Researcher: The target is a bacterial DNA polymerase, an enzyme that copies DNA, though this may be just one domain of it: MESINIDIESFSSVDLSKCGVYRYASSPDFDILLFGYSVDGGDVHVVDLCQGEEIPADIVAALSDDSVIKWSYNNNFERVSLSNYFGTWFEPGNWRCTMVWAAYLGLPRSLEDVGAVLGLEKQKLSEGKDLIRYFCVPCKPTKANGGRTRNLPGHDREKWERFKAYTGTADAVCIKLREGIRSGILSGG

The starting binder is a 64-residue miniprotein: GVKAELKRIYAQAPPRVRRLITFLVQRAILGDVYDPNADVDGLIDQLNDDQVRDIIVDVRDVTQ

Computed backbone of the complex, before any changes:
Amino acid sequence: MESINIDIESFSSVDLSKCGVYRYASSPDFDILLFGYSVDGGDVHVVDLCQGEEIPADIVAALSDDSVIKWSYNNNFERVSLSNYFGTWFEPGNWRCTMVWAAYLGLPRSLEDVGAVLGLEKQKLSEGKDLIRYFCVPCKPTKANGGRTRNLPGHDREKWERFKAYTGTADAVCIKLREGIRSGILSGG
Amino acid sequence: GVKAELKRIYAQAPPRVRRLITFLVQRAILGDVYDPNADVDGLIDQLNDDQVRDIIVDVRDVTQ
Repeated sequence: MESINIDIESFSSVDLSKCGVYRYASSPDFDILLFGYSVDGGDVHVVDLCQGEEIPADIVAALSDDSVIKWSYNNNFERVSLSNYFGTWFEPGNWRCTMVWAAYLGLPRSLEDVGAVLGLEKQKLSEGKDLIRYFCVPCKPTKANGGRTRNLPGHDREKWERFKAYTGTADAVCIKLREGIRSGILSGG
Repeated sequence: GVKAELKRIYAQAPPRVRRLITFLVQRAILGDVYDPNADVDGLIDQLNDDQVRDIIVDVRDVTQ
């Protein structure tokens, strides 16, 4: 195992864009919902933490293994979030951000722009944003929803299955971006 | 401190690295805004120390 691509989906009542990942991930209600990974650019695996699936022990060990490069899009988000989840601070030395590297090399920087270049369906990307809003962000309490402030997988099983599929697609896009970064580095970059 | 360190890195960086720092600093404050003529030193002063450390790490990752 030389590298692993990671993509998580999480919930927090703290607004990430206003407060940053450190406050977001330290919220008492912070939760990691899905853990997507790919070893050495291989098949994408999605671990459903909400249904009690476990991240494989060798993948957990890889997070602290200095010989393994950990790639993710907006990498600080995954590193800090996973540090809070496991109660272990992950030092950034072998963690790499595909967004930062894409910006450095002049490649497309957003997952939406990379998806467009790779020919991914715009509808799939739009559905992903809606599913993130549904599961990852607090909802408005109403009489119809019994006053809940958070949607769980049991509230809409069809949306949950689509969300897991979206997580696999997002991780595949990140892998393709990493391949473009490798090409840019080799071409003089 | 860490703000002075990032300002020094920015001042001595080649153009590609300067553009990266400008992007990261603006993203940390303003989100999707990119102005290549922004006052980067002034923007660095608006960041907290954790944000500045994270940017330094990102820059060192691509320059080493």

Where does it sit?

Modeller: Its second and fourth helices face a helical stretch of the target from Met99 to Tyr104, along with nearby Tyr22, Arg79, Pro92, Arg96 and Arg109. The structures are predictions, and every verdict on binding is computed from their interfaces rather than measured.

Researcher: Each step makes swaps in the best design so far. What happens with binder Arg27 to Ala and Asp61 to Glu?

Modeller: Predicted affinity falls, and the binder has no reliable placement. Arg27 hydrogen-bonds to the target's Asn74 and lies against Met99, both probably beyond alanine's reach. Asp61 forms a salt bridge with target Arg96 and a hydrogen bond with Trp101. Glutamate keeps the charge but carries it farther out, so either swap could be responsible.

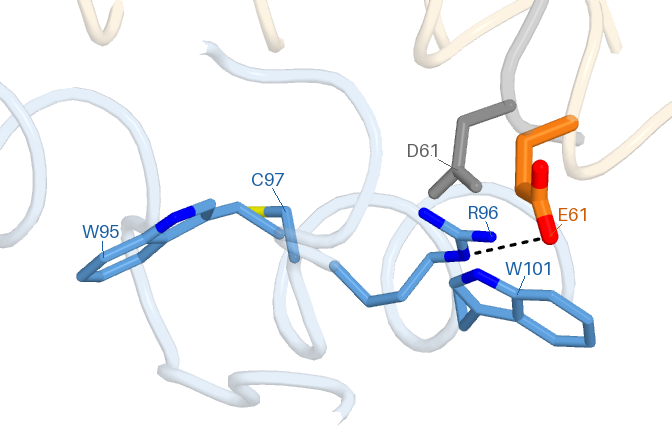
Asp61 to Glu near target Arg96 and Trp101, with the old side chain gray, the new one orange and target residues blue. These views use one predicted model apiece and draw its polar contacts as dashes; a bond that most other predictions lack is treated as absent in the text.

Researcher: What about Arg16 to Asn with Asp61 to Phe?

Modeller: The pair underperforms in silico, leaving the pose uncertain. Binder Arg16 rests on target Tyr104, and asparagine is much shorter. Phenylalanine at 61 can supply neither the charge for Arg96 nor a hydrogen-bond acceptor for Trp101.

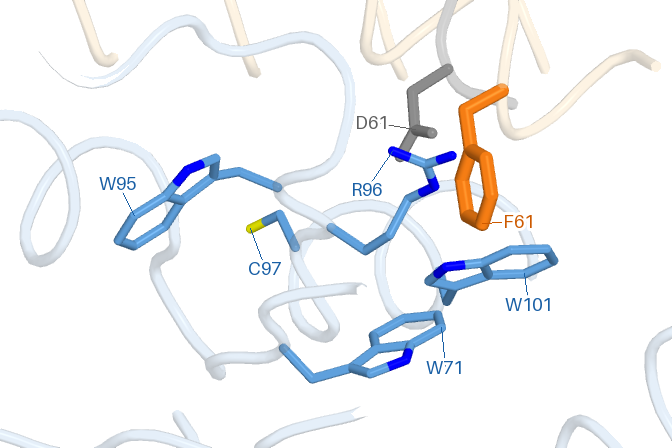
Asp61 to Phe beside target Trp71, Arg96 and Trp101.

Researcher: And Leu20 to Tyr with Phe23 to Met, both in the second helix?

Modeller: The predicted effect is negative, with no dependable pose. Binder Leu20 fits against target Val100 and Tyr104, while Phe23 covers Ala103 and Arg109. Tyrosine may crowd the first spot, and flexible methionine may cover the second less well than a flat ring.

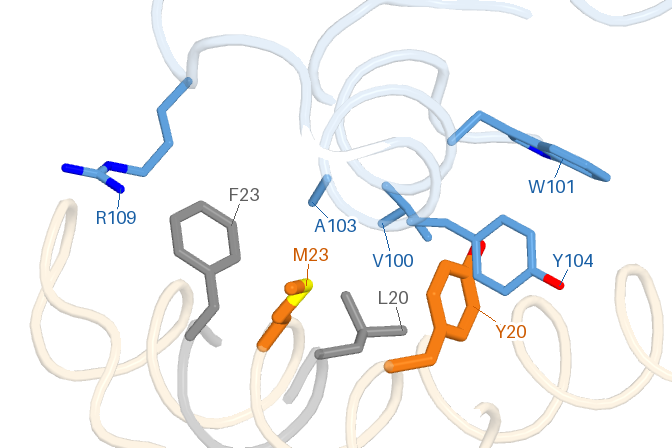
Leu20 to Tyr and Phe23 to Met, facing target Val100, Ala103, Tyr104 and Arg109.

Researcher: How do Leu24 to Phe and Asp58 to Gly fare?

Modeller: They are predicted to impair binding. Binder Leu24 only grazes target Val100, while Asp58 sits against it. A ring may not fit there, and glycine both removes a side chain and tends to loosen helices. Without a trustworthy pose, these are guesses.

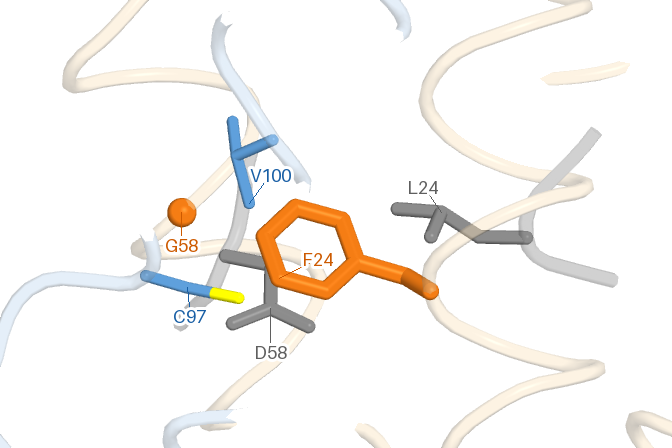
Leu24 to Phe and Asp58 to Gly near target Cys97 and Val100.

Researcher: Suppose Asp58 goes to Ser and Val62 to Ala.

Modeller: Predicted affinity drops, and the placement is again doubtful. Binder Val62 nestles against the target's Trp101 and Tyr104. Both swaps shrink side chains, plausibly leaving gaps over those rings and Val100.

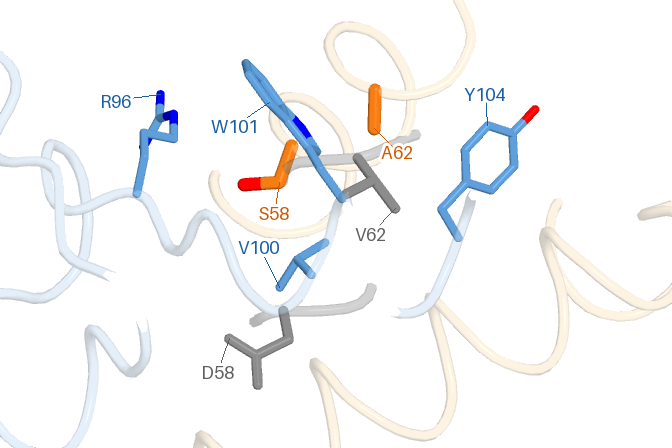
Val62 to Ala and Asp58 to Ser opposite target Val100, Trp101 and Tyr104.

Researcher: Then Leu24 to Tyr with Asp61 to Gly?

Modeller: This variant underperforms in silico and finds no convincing pose. Glycine gives up the polar links to target Arg96 and Trp101, while tyrosine adds bulk near Val100. Glutamate, phenylalanine and glycine at 61 all accompany losses, suggesting that aspartate's length and charge both matter, though each comes with another swap.

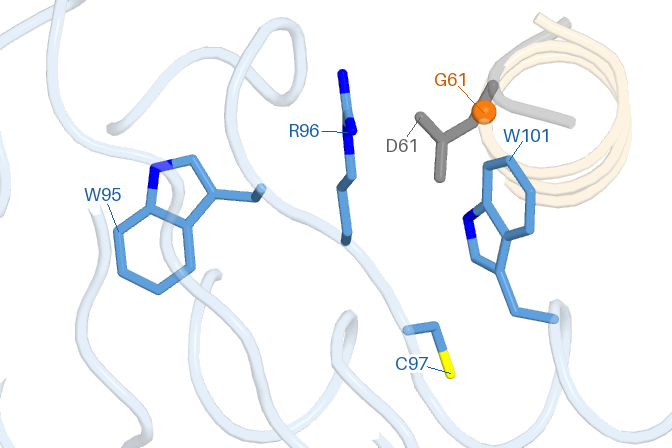
Asp61 to Gly near target Arg96 and Trp101, with the variant overlaid on the earlier design's pose.

Researcher: What does Leu20 to Tyr do alongside Asp50 to Leu?

Modeller: The predicted effect is negative, and the pose unresolved. Binder Asp50, in the fourth helix, merely brushes target Tyr22, so little direct contact is at stake there. Crowding by Tyr20 is a plausible shared cause with the earlier Tyr20 variant, but losing the acid could also count.

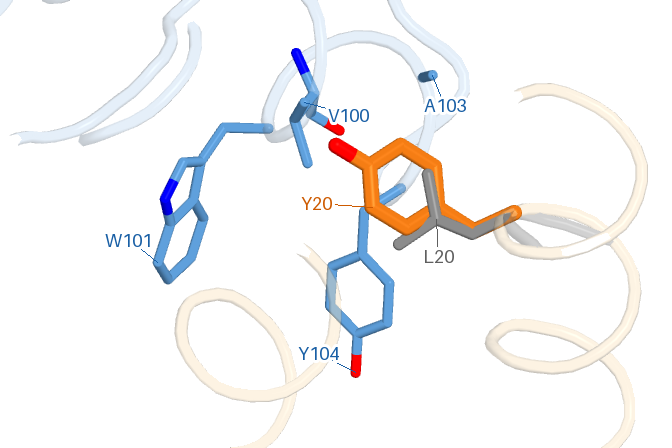
Leu20 to Tyr by target Val100 and Tyr104, superimposed on the earlier design's pose.

Researcher: How about Arg16 to Leu and Phe23 to Trp?

Modeller: Predicted affinity rises sharply, making this the best design so far. Leu16 keeps the contact with target Tyr104. Trp23 still covers Ala103 and Arg109, and its broader ring reaches Met99 too. Meanwhile, binder Asp50 settles against target Tyr22, hydrogen-bonds to it and forms a salt bridge with Arg79. Fuller nonpolar coverage may seat the whole binder better, though neither swap can claim the gain alone.

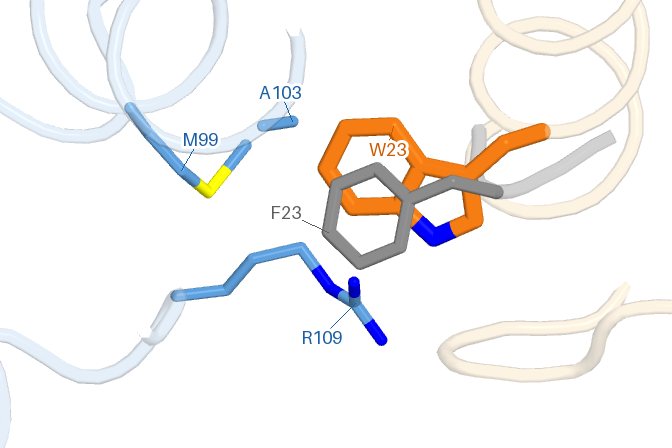
Phe23 to Trp against target Met99, Ala103 and Arg109.

Researcher: From there, what about Leu16 to Asp and Asp32 to Glu?

Modeller: They are predicted to impair binding severely. Asp16 still touches target Tyr104, but a short, charged group probably suits an aromatic face poorly. In a binder loop, Glu32 loses aspartate's faint contact with target Arg109. Farther off, binder Asp50 loses its polar links to Tyr22, Arg79 and Trp89, hinting at a shift across the interface.

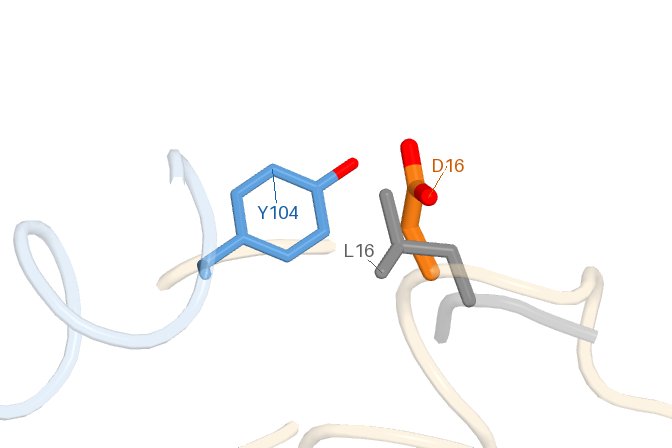
Leu16 to Asp next to target Tyr104.

Researcher: And Leu30 to Arg with Asp54 to Ala?

Modeller: These outperform in silico, and both carry forward. Loop position 30 has no lasting target contact with either side chain. Ala54 stays against target Pro92 but gives up aspartate's contact with Asn76 and its salt bridge to Arg79, so the contacts don't explain the gain. Perhaps Asp50 already satisfies Arg79, and alanine favors the helix.

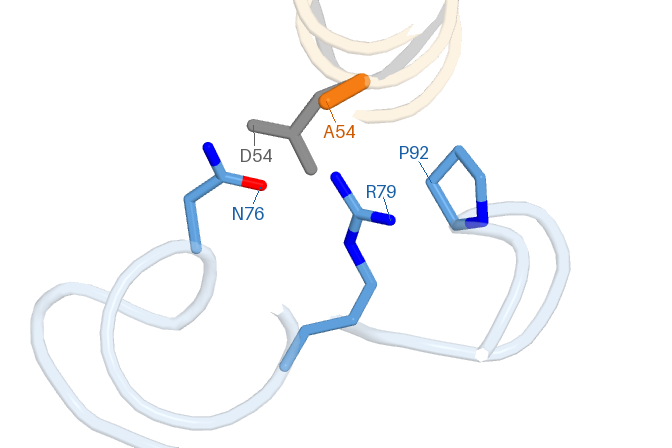
Asp54 to Ala among target Asn76, Arg79 and Pro92.

Researcher: What comes of Arg8 to Glu and Leu16 to Gln?

Modeller: Predicted affinity is essentially unchanged, so neither is kept. Position 8, in the binder's first helix, stays clear of the target. Gln16 lies on target Tyr104 and adds a hydrogen bond to its backbone. That bond may only repay the cost of burying a polar group, or Glu8 may offset a benefit.

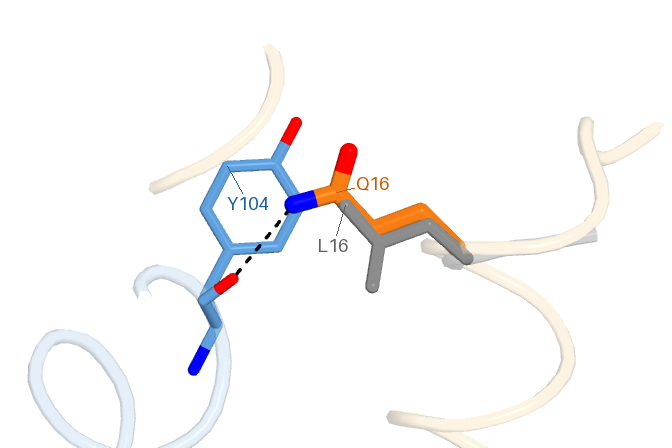
Leu16 to Gln alongside target Tyr104.

Researcher: What if Leu16 to Gln comes with Gly31 to Val instead?

Modeller: The predicted effect is positive, and this becomes the best design so far. Gln16 makes the same backbone hydrogen bond. Val31 has no steady contact itself, but neighboring Arg30 now meets the target's Cys19 and Gly20. Since Gln16 also appears in the level result, the difference may lie in valine stiffening the loop, or in keeping Arg8.

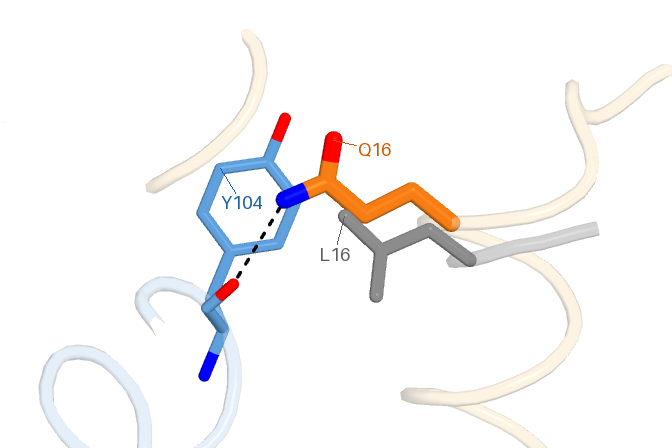
Leu16 to Gln shown with target Tyr104.

Researcher: How do Leu20 to Ile and Val57 to Glu compare with that?

Modeller: Predicted affinity falls. Ile20 keeps target Tyr104 but trades Val100 for Ala103, suggesting that branching nearer the backbone changes the fit. Glu57 touches target Pro92 and Gly93 as valine does, but brings a charge to a spot with no evident partner.

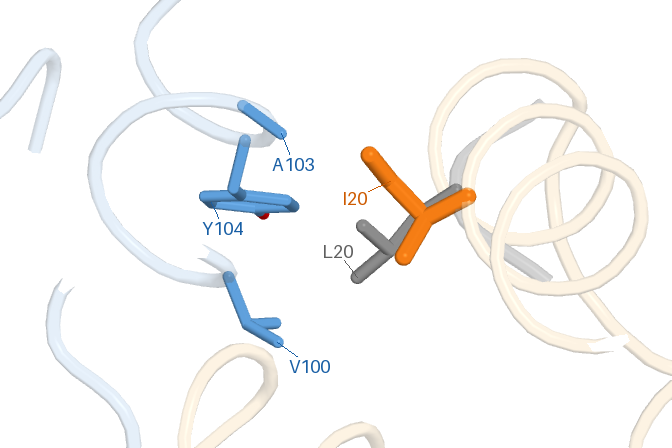
Leu20 to Ile amid target Val100, Ala103 and Tyr104.

Researcher: And Leu20 to His with Asp58 to Thr?

Modeller: The pair underperforms heavily in silico, with no credible placement. Both original residues lean on target Val100. Histidine puts a polar ring into a greasy spot, and threonine is less comfortable in a helix, so either could disturb the fit.

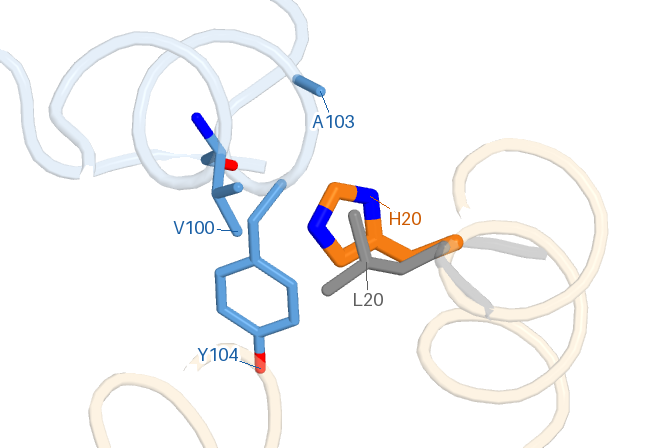
Leu20 to His near target Val100, Ala103 and Tyr104, laid over the earlier design's pose.

Researcher: What about Leu20 to Phe and Gln51 to Phe?

Modeller: The predicted effect is strongly negative, despite some new contacts. Phe20 adds target Ala103 to Val100 and Tyr104. Phe51 keeps target Tyr22, hydrogen-bonds to it through the backbone and reaches Asn76, while binder Asn48 also meets Tyr22. However, binder Arg30 leaves Cys19 and Gly20, and Val57 leaves Gly93. The rings may be levering the binder out of position.

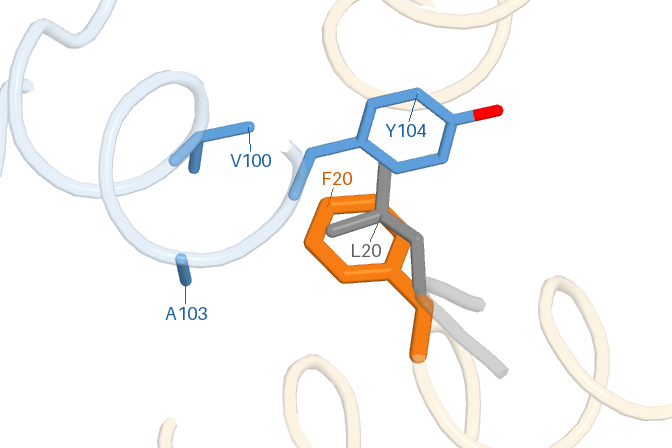
Leu20 to Phe facing target Val100, Ala103 and Tyr104.

Researcher: Which design is best overall?

Modeller: The one carrying Gln16, Trp23, Arg30, Val31 and Ala54. It far outperforms the start in silico, with a confidently predicted interface: GVKAELKRIYAQAPPQVRRLITWLVQRAIRVDVYDPNADVDGLIDQLNDDQVRAIIVDVRDVTQ

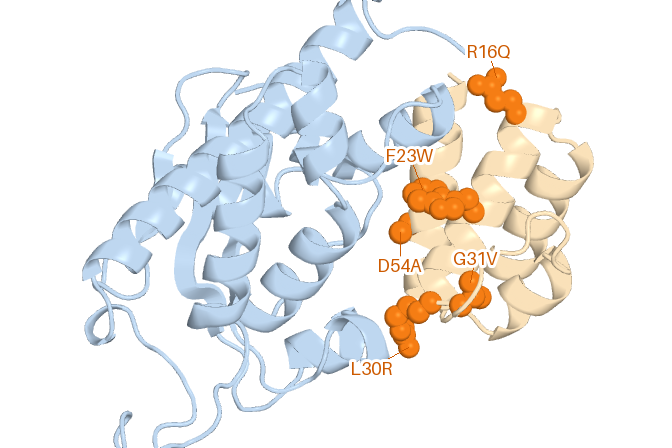
The final complex, with the target pale blue, the binder pale orange and side chains that differ from the start as orange spheres.

Researcher: So what does this target want from a binder?

Modeller: The predictions favor a close nonpolar fit over its Met99 to Tyr104 helix. On the binder, that means leucine at 20, a broad ring such as tryptophan at 23 and valine at 62, with Leu24 and Asp58 against Val100. Position 16 suits an uncharged side chain that reaches Tyr104, such as glutamine or leucine.

Polar anchors surround that core. Binder Arg27 meets target Asn74, Asp61 meets Arg96 and Trp101, and Asp50 meets Tyr22, Arg79 and Trp89, despite the like charge of Glu91 nearby. Alanine at 54 and valine at 57 cover target Pro92, while Arg30 reaches Cys19 and Gly20.

The predictions disfavor rings at 20, 24 or 51, isoleucine at 20, acids at 16 or 57, and replacing Arg27, Asp58, Asp61 or Val62. Because the swaps all come in pairs, each of these preferences remains an inference.